A nanobody against a ribosomal-protein-serine acetyltransferase from Bacillales

Target sequence: MSENAQGNGIITKCIQSLTRYLFDEMKLNRIEIQCAAGNTKSIKVPERLGFTAEGIKKDGQWLHDHYEDIVIYSLLEKDWRKMFGNL

Starting nanobody sequence: QVQLQESGGGLVQAGGSLRLSCAASGSLFRLLDVGWYRQAPGKEREQVAGISSSGTPNYADSVKGRFTISRDNDTVYLQMNSLKPEDTAVYYCAADFYFGDLGHLQLIYWGQGTQVTVSS

The predicted pose of the binder on its target:
Amino acid sequence: MSENAQGNGIITKCIQSLTRYLFDEMKLNRIEIQCAAGNTKSIKVPERLGFTAEGIKKDGQWLHDHYEDIVIYSLLEKDWRKMFGNL
Amino acid sequence: QVQLQESGGGLVQAGGSLRLSCAASGSLFRLLDVGWYRQAPGKEREQVAGISSSGTPNYADSVKGRFTISRDNDTVYLQMNSLKPEDTAVYYCAADFYFGDLGHLQLIYWGQGTQVTVSS
């Protein structure tokens, strides 16, 4: 059993930290998160962090024995900075 | 100011070779999985090769045996040999972090792209 059973909370914090690094240190303008369309817990993470769903990649990922649709989320540096600031 | 920077594209005759580079600075780049993708006019973007942070490569069947992906700390390379006109596309470098505890989240950055044109 995992000591950190709060998986979405921990994953959200990890992605927040990684996003700050990508925007502040690597100076990226735009980042994307791709999630399987059927994973309803995972799609809440980009939504919570202010990402915008831009589309669906039909049959976008092969998983062992079938293809899955992929939702594409994006976030621009300027929008991220407005929401979370320079704290 | 550091971004992912693709380079090495150009015009080449069929049968020729090109070497693409994807460079970035930053302490985390060596920890990211990196892929080369391409998009031809009127087609969807497809992955042609990837390399894990530990250096393990993978290839699409359409390029296996002709393309070789490799990396050092700051740069990922795509050596493209025996080029064919159907390899004509804009090539993109993307880095991602696969966070597998929930199994399905990848954080992907897309580069600017570099044009490869293979004439017959």

The target site combined a largely hydrophobic helical surface, including I11, I15, L18, Y21, L22, M26 and V45, with a strand running from R30 to A36. Residues are numbered sequentially along each chain, not by an antibody scheme. All structures and outcomes were computed, not measured. The starting design, which served as the first lead, could not be placed reliably on the target.

The first variant combined L28→G in the binder's CDR1 with F97→M + F99→M in CDR3, none of which had known contacts. Relative to the current lead, it was predicted to be a poorer binder. Its placement remained uncertain, so no contact explained the loss.

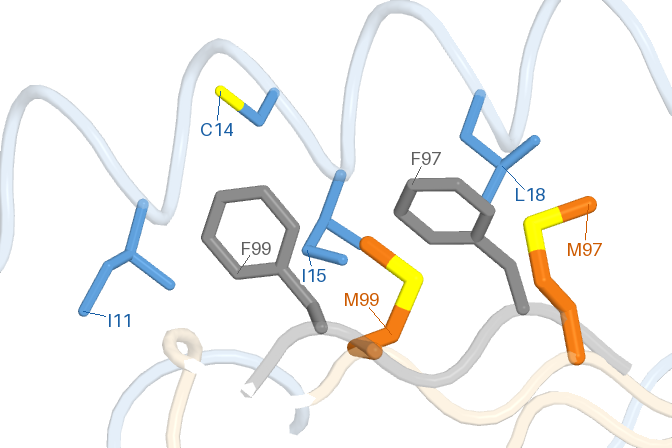
Binder F97→M and F99→M near target I11, I15 and L18, with old side chains gray, new ones orange and target residues blue. The close-ups each come from a single predicted structure, whose polar contacts are dashed; some don't hold up in repeat predictions, and the text doesn't count them.

L28→F + F99→Y + L105→I also altered residues with no established partners. The computed outcome was negative for binding. These conservative mutations produced no dependable pose, and their effects could not be separated.

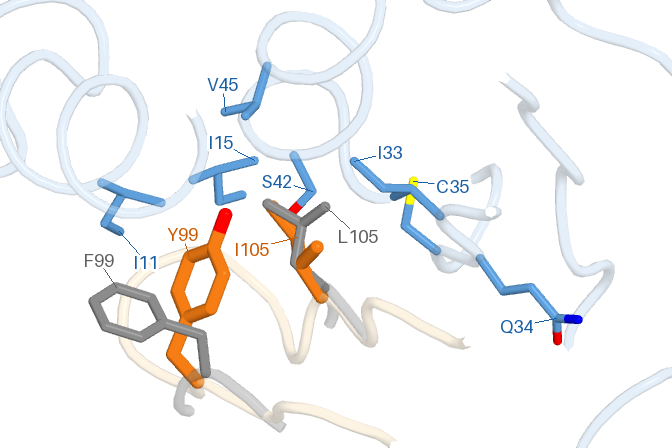
Binder F99→Y and L105→I near target I11, I15, I33 and V45.

L105→W enlarged one of those CDR3 residues on its own. Judged against the current lead, it conferred diminished predicted binding. The complex was again too uncertain to show why.

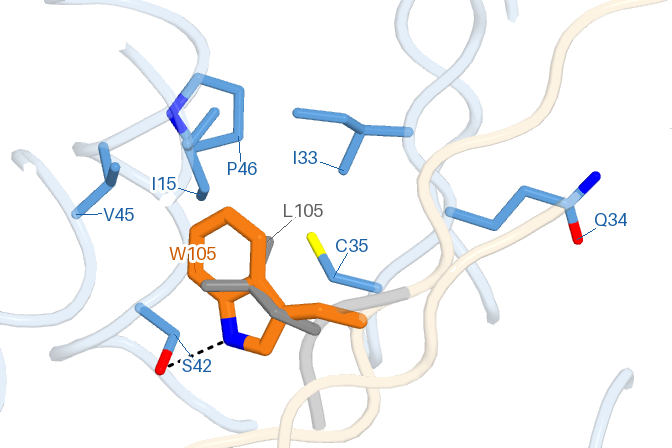
Binder L105→W near target I33, C35 and V45.

G26→P restricted the CDR1 backbone at a glycine with no assigned contact. It counted as a loss for modelled binding, still with no reliable placement.

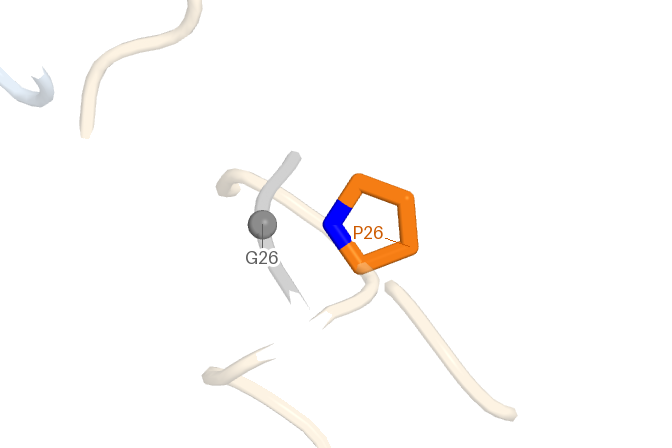
Binder G26→P, with no target residue close enough to draw.

D96→A removed a charge at the base of CDR3, where contacts were likewise unknown. It made the nanobody a far better predicted binder and became the current lead. The complex now had a defined pose, yet A96 made no consistent contact with the target. The benefit was probably indirect: losing the carboxylate may have changed the loop's shape or eased its approach to a hydrophobic surface.

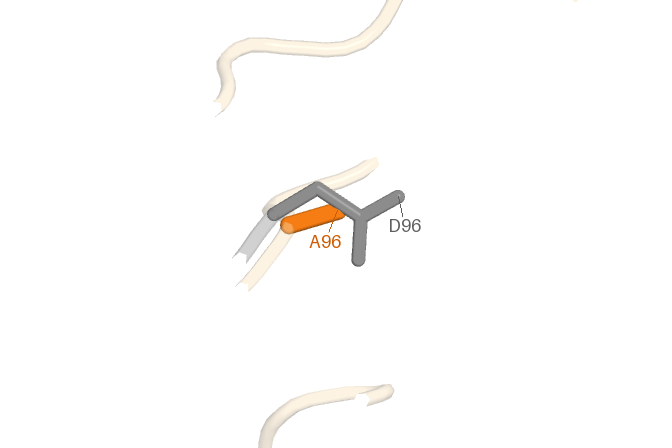
Binder D96→A, with no target residue within drawing range.

F99→D replaced a ring that lay against target I11, I15 and L18. The computed effect on binding was strongly negative. D99 kept only I11, although binder L107 picked up I15. A short, charged side chain was presumably a poor cover for this nonpolar patch.

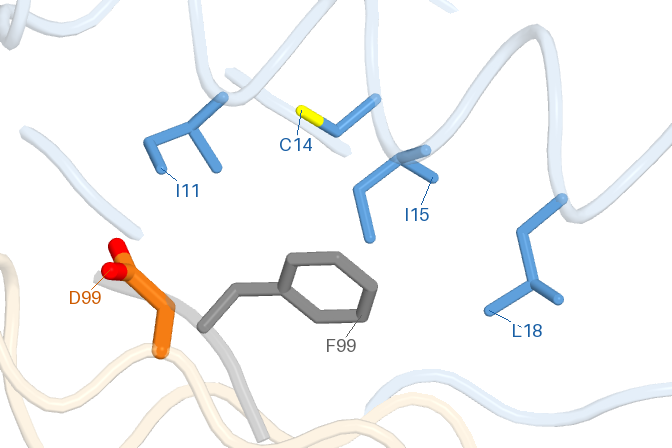
Binder F99→D near target I11, I15 and L18.

L28→I moved the branch of a binder side chain that rested on target Y21. Against the current lead, it conferred essentially no change in predicted binding and was not kept. I28 still met Y21, suggesting that either aliphatic shape would serve.

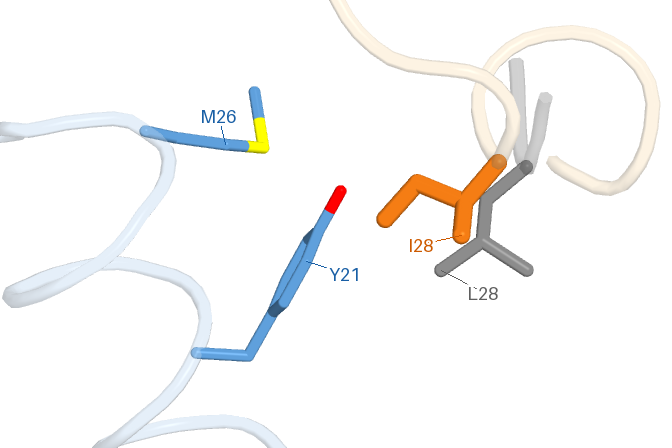
Binder L28→I near target Y21 and M26.

H104→Y changed a residue that touched target A36 and L63 and shared a backbone hydrogen bond with A36. It proved about neutral for modelled binding and was set aside. Y104 retained that bond and L63 and reached C35, Q61 and I70, while the backbone of binder L102 bonded to target S42. The wider reach brought no evident benefit.

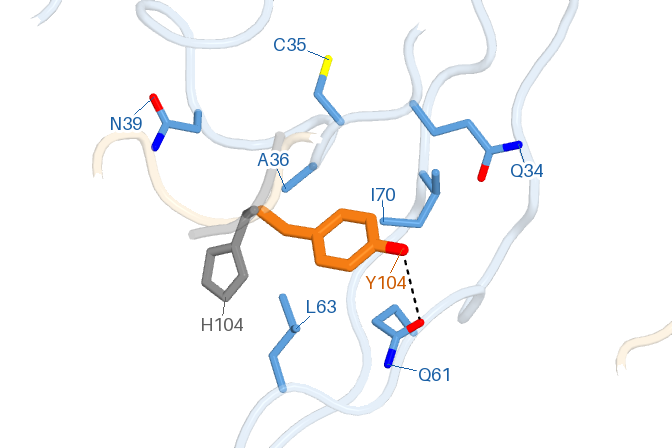
Binder H104→Y near target C35, A36, Q61, L63 and I70.

Y109→N exchanged the binder ring that sat on target L22, M26 and L28 for a small amide. The variant was predicted to bind far more poorly than the current lead, and it no longer had a dependable pose. The ring's hydrophobic face therefore seemed to be an anchor.

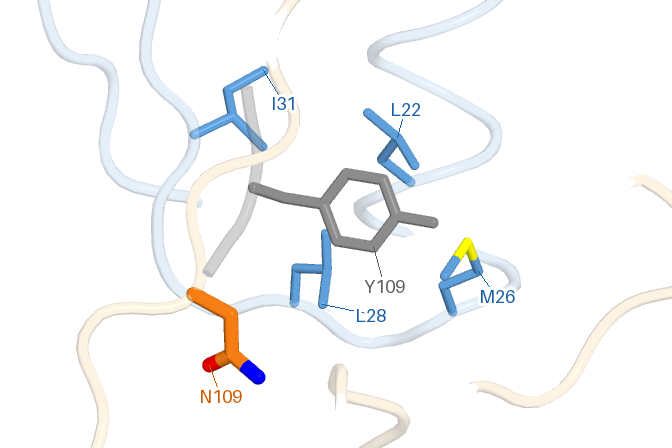
Binder Y109→N near target L22, M26 and L28.

G100→P stiffened CDR3 at a residue that only grazed target I11. The computed outcome was positive for binding, and the mutation joined D96→A in the current lead. P100 had no persistent contact itself, but binder V2 now met target M26, and L102 reached target K41 and bonded through its backbone to S42. Proline may have held the loop in a shape that presented its neighbors better.

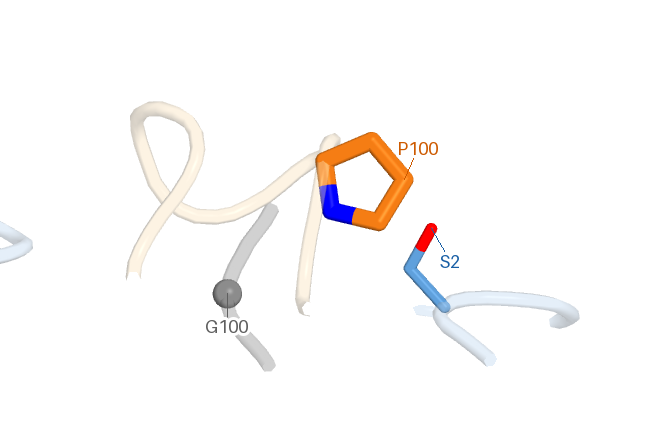
Binder G100→P near target S2.

L28→F + F99→S + G103→S altered binder residues that, respectively, rested on target Y21, covered I11 and I15, and brushed A36, N39 and S42. Together they sharply diminished predicted binding. F28 moved to L18, S99 merely skimmed I11, and S103 had no steady partner. Binder V2, F97 and L102 also lost target M26, L22 and K41, respectively. Removing the ring at 99 was a plausible cause, given F99→D, but was not isolated here.

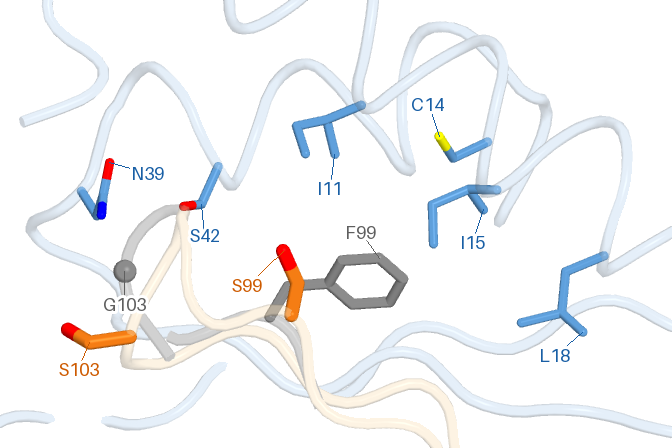
Binder F99→S and G103→S near target I11, I15, N39 and S42.

In G26→D + L28→I + Y109→F, the original glycine lightly touched target Y21, the leucine leaned on Y21, and the tyrosine covered target L22, M26 and L28. The combination was a gain for modelled binding, and all three mutations were carried forward. D26 hydrogen-bonded to Y21 and lay against Y21 and M26, while I28 and F109 kept their predecessors' partners. The new bond offered a likely explanation, though no single mutation could be credited. The tyrosine hydroxyl at 109 appeared dispensable.

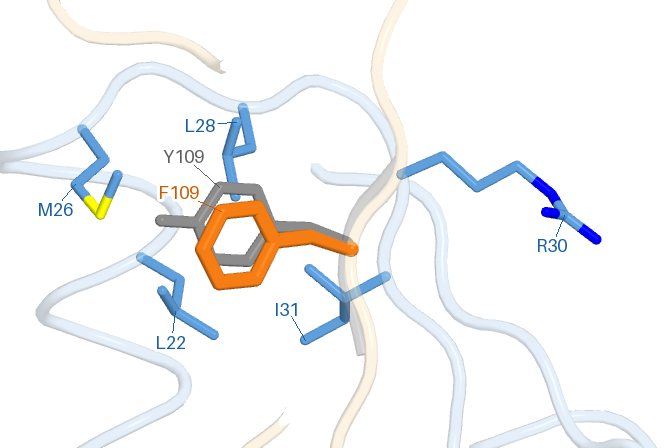
Binder Y109→F near target L22, M26 and L28.

F99→Y + L105→S + L107→Y changed three hydrophobic CDR3 residues. F99 covered target I11 and I15, L105 met I33, C35 and V45, and L107 contacted L18, L22 and I33. Relative to the current lead, the variant was a far poorer predicted binder. Its placement became uncertain, perhaps because three hydroxyls and altered side-chain sizes disrupted the nonpolar center of the interface.

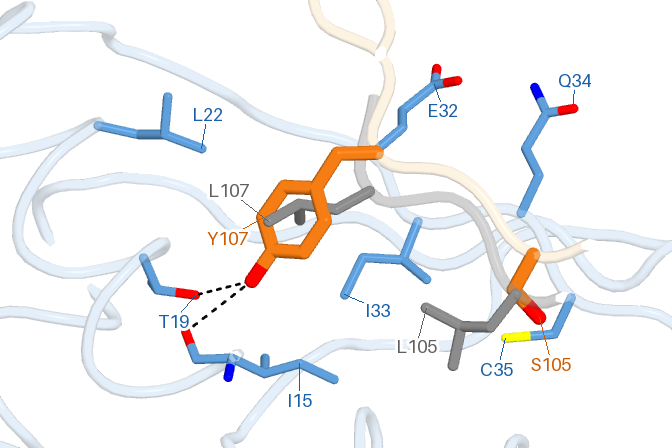
Binder L105→S and L107→Y near target I15, L22, I33 and C35.

L105→F alone enlarged the residue facing target I33, C35 and V45. Computed binding was roughly flat, and the lead kept leucine. F105 added I15, S42 and P46. Elsewhere, binder F99 traded target I11 for L18, and the backbones of L102 and H104 bonded to target N39 and A36, but V2 left M26 and L102 left S42. The ring seemed to be accommodated through offsetting adjustments.

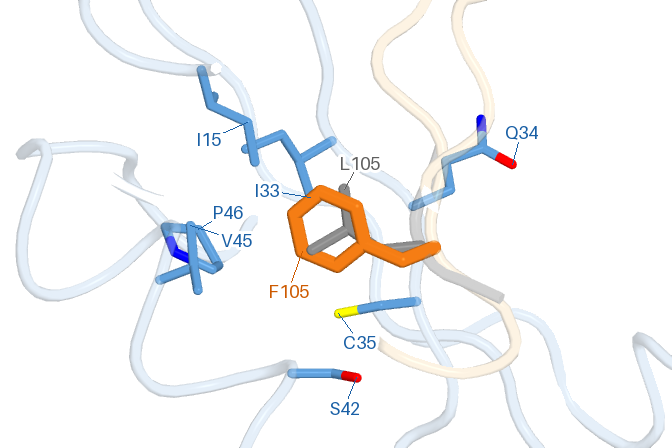
Binder L105→F near target I15, I33, C35, V45 and P46.

S54→G trimmed a CDR2 residue with no regular target contact. It conferred little change in predicted binding and was not adopted. G54 also stayed clear of the target, and binder F99 lost target I11 at no apparent cost.

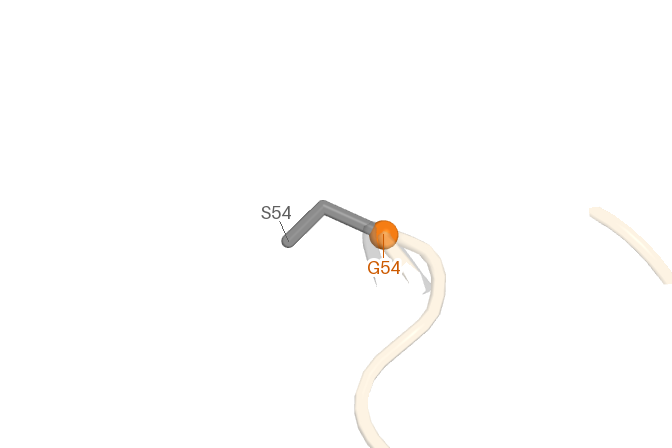
Binder S54→G, with no target residue near enough to show.

F99→I + L105→Y + L107→V changed the binder residues covering target I11 and I15, the hollow at I33, C35 and V45, and the patch at L18, L22 and I33. This was a large loss for modelled binding. Y105 spread as far as I11, I15 and P46 and hydrogen-bonded to the S42 backbone, but I99 had no stable contact, V107 kept only L18, and binder L102 lost S42 and V45. Extra contacts at 105 probably could not compensate for the smaller side chains at 99 and 107, although the tyrosine may itself have displaced its neighbors.

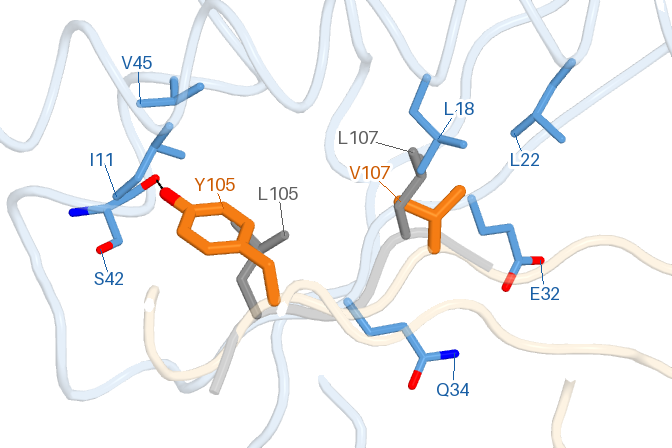
Binder L105→Y and L107→V near target I11, L18, L22, S42 and V45.

The best design overall carried G26→D + L28→I + D96→A + G100→P + Y109→F. It had a confidently modelled interface and was predicted to bind far better than the start.

Final nanobody sequence: QVQLQESGGGLVQAGGSLRLSCAASDSIFRLLDVGWYRQAPGKEREQVAGISSSGTPNYADSVKGRFTISRDNDTVYLQMNSLKPEDTAVYYCAAAFYFPDLGHLQLIFWGQGTQVTVSS

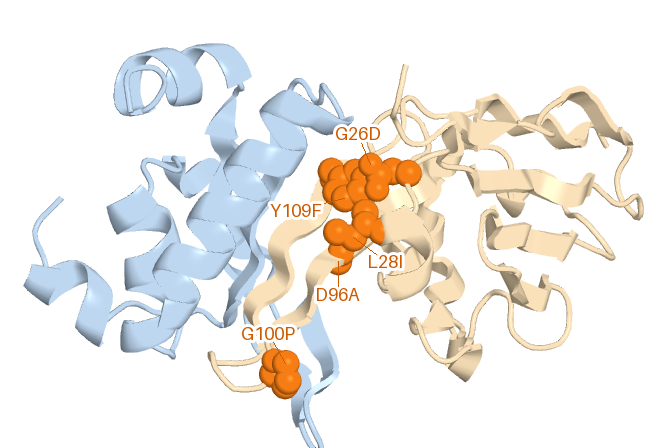
The final complex, with the target pale blue, the binder pale orange and side chains that differ from the start as orange spheres.

For this target, the predictions favored a hydrophobic CDR3 spread across the helices and the adjoining strand. Binder F97 covered target L18 and L22, F99 covered I11 and I15, and L102 reached I11, K41, S42 and V45. Leucine or phenylalanine suited binder position 105, leucine at 107 bridged helix and strand, and an aromatic ring at 109 covered target L22, M26 and L28. The backbones of binder Q106 and I108 paired with target Q34 and E32, and framework W110 also hydrogen-bonded to E32. At the edge, binder D26 and an aliphatic residue at 28 engaged target Y21.

The predictions also favored alanine at binder position 96 and proline at 100, although neither held the target directly. They argued against aspartate at 96 or 99, a small polar residue at 109, and combinations that shrank or added polarity to the side chains at 99, 105 and 107. Larger rings at 104 or 105 added contacts without improving predicted binding.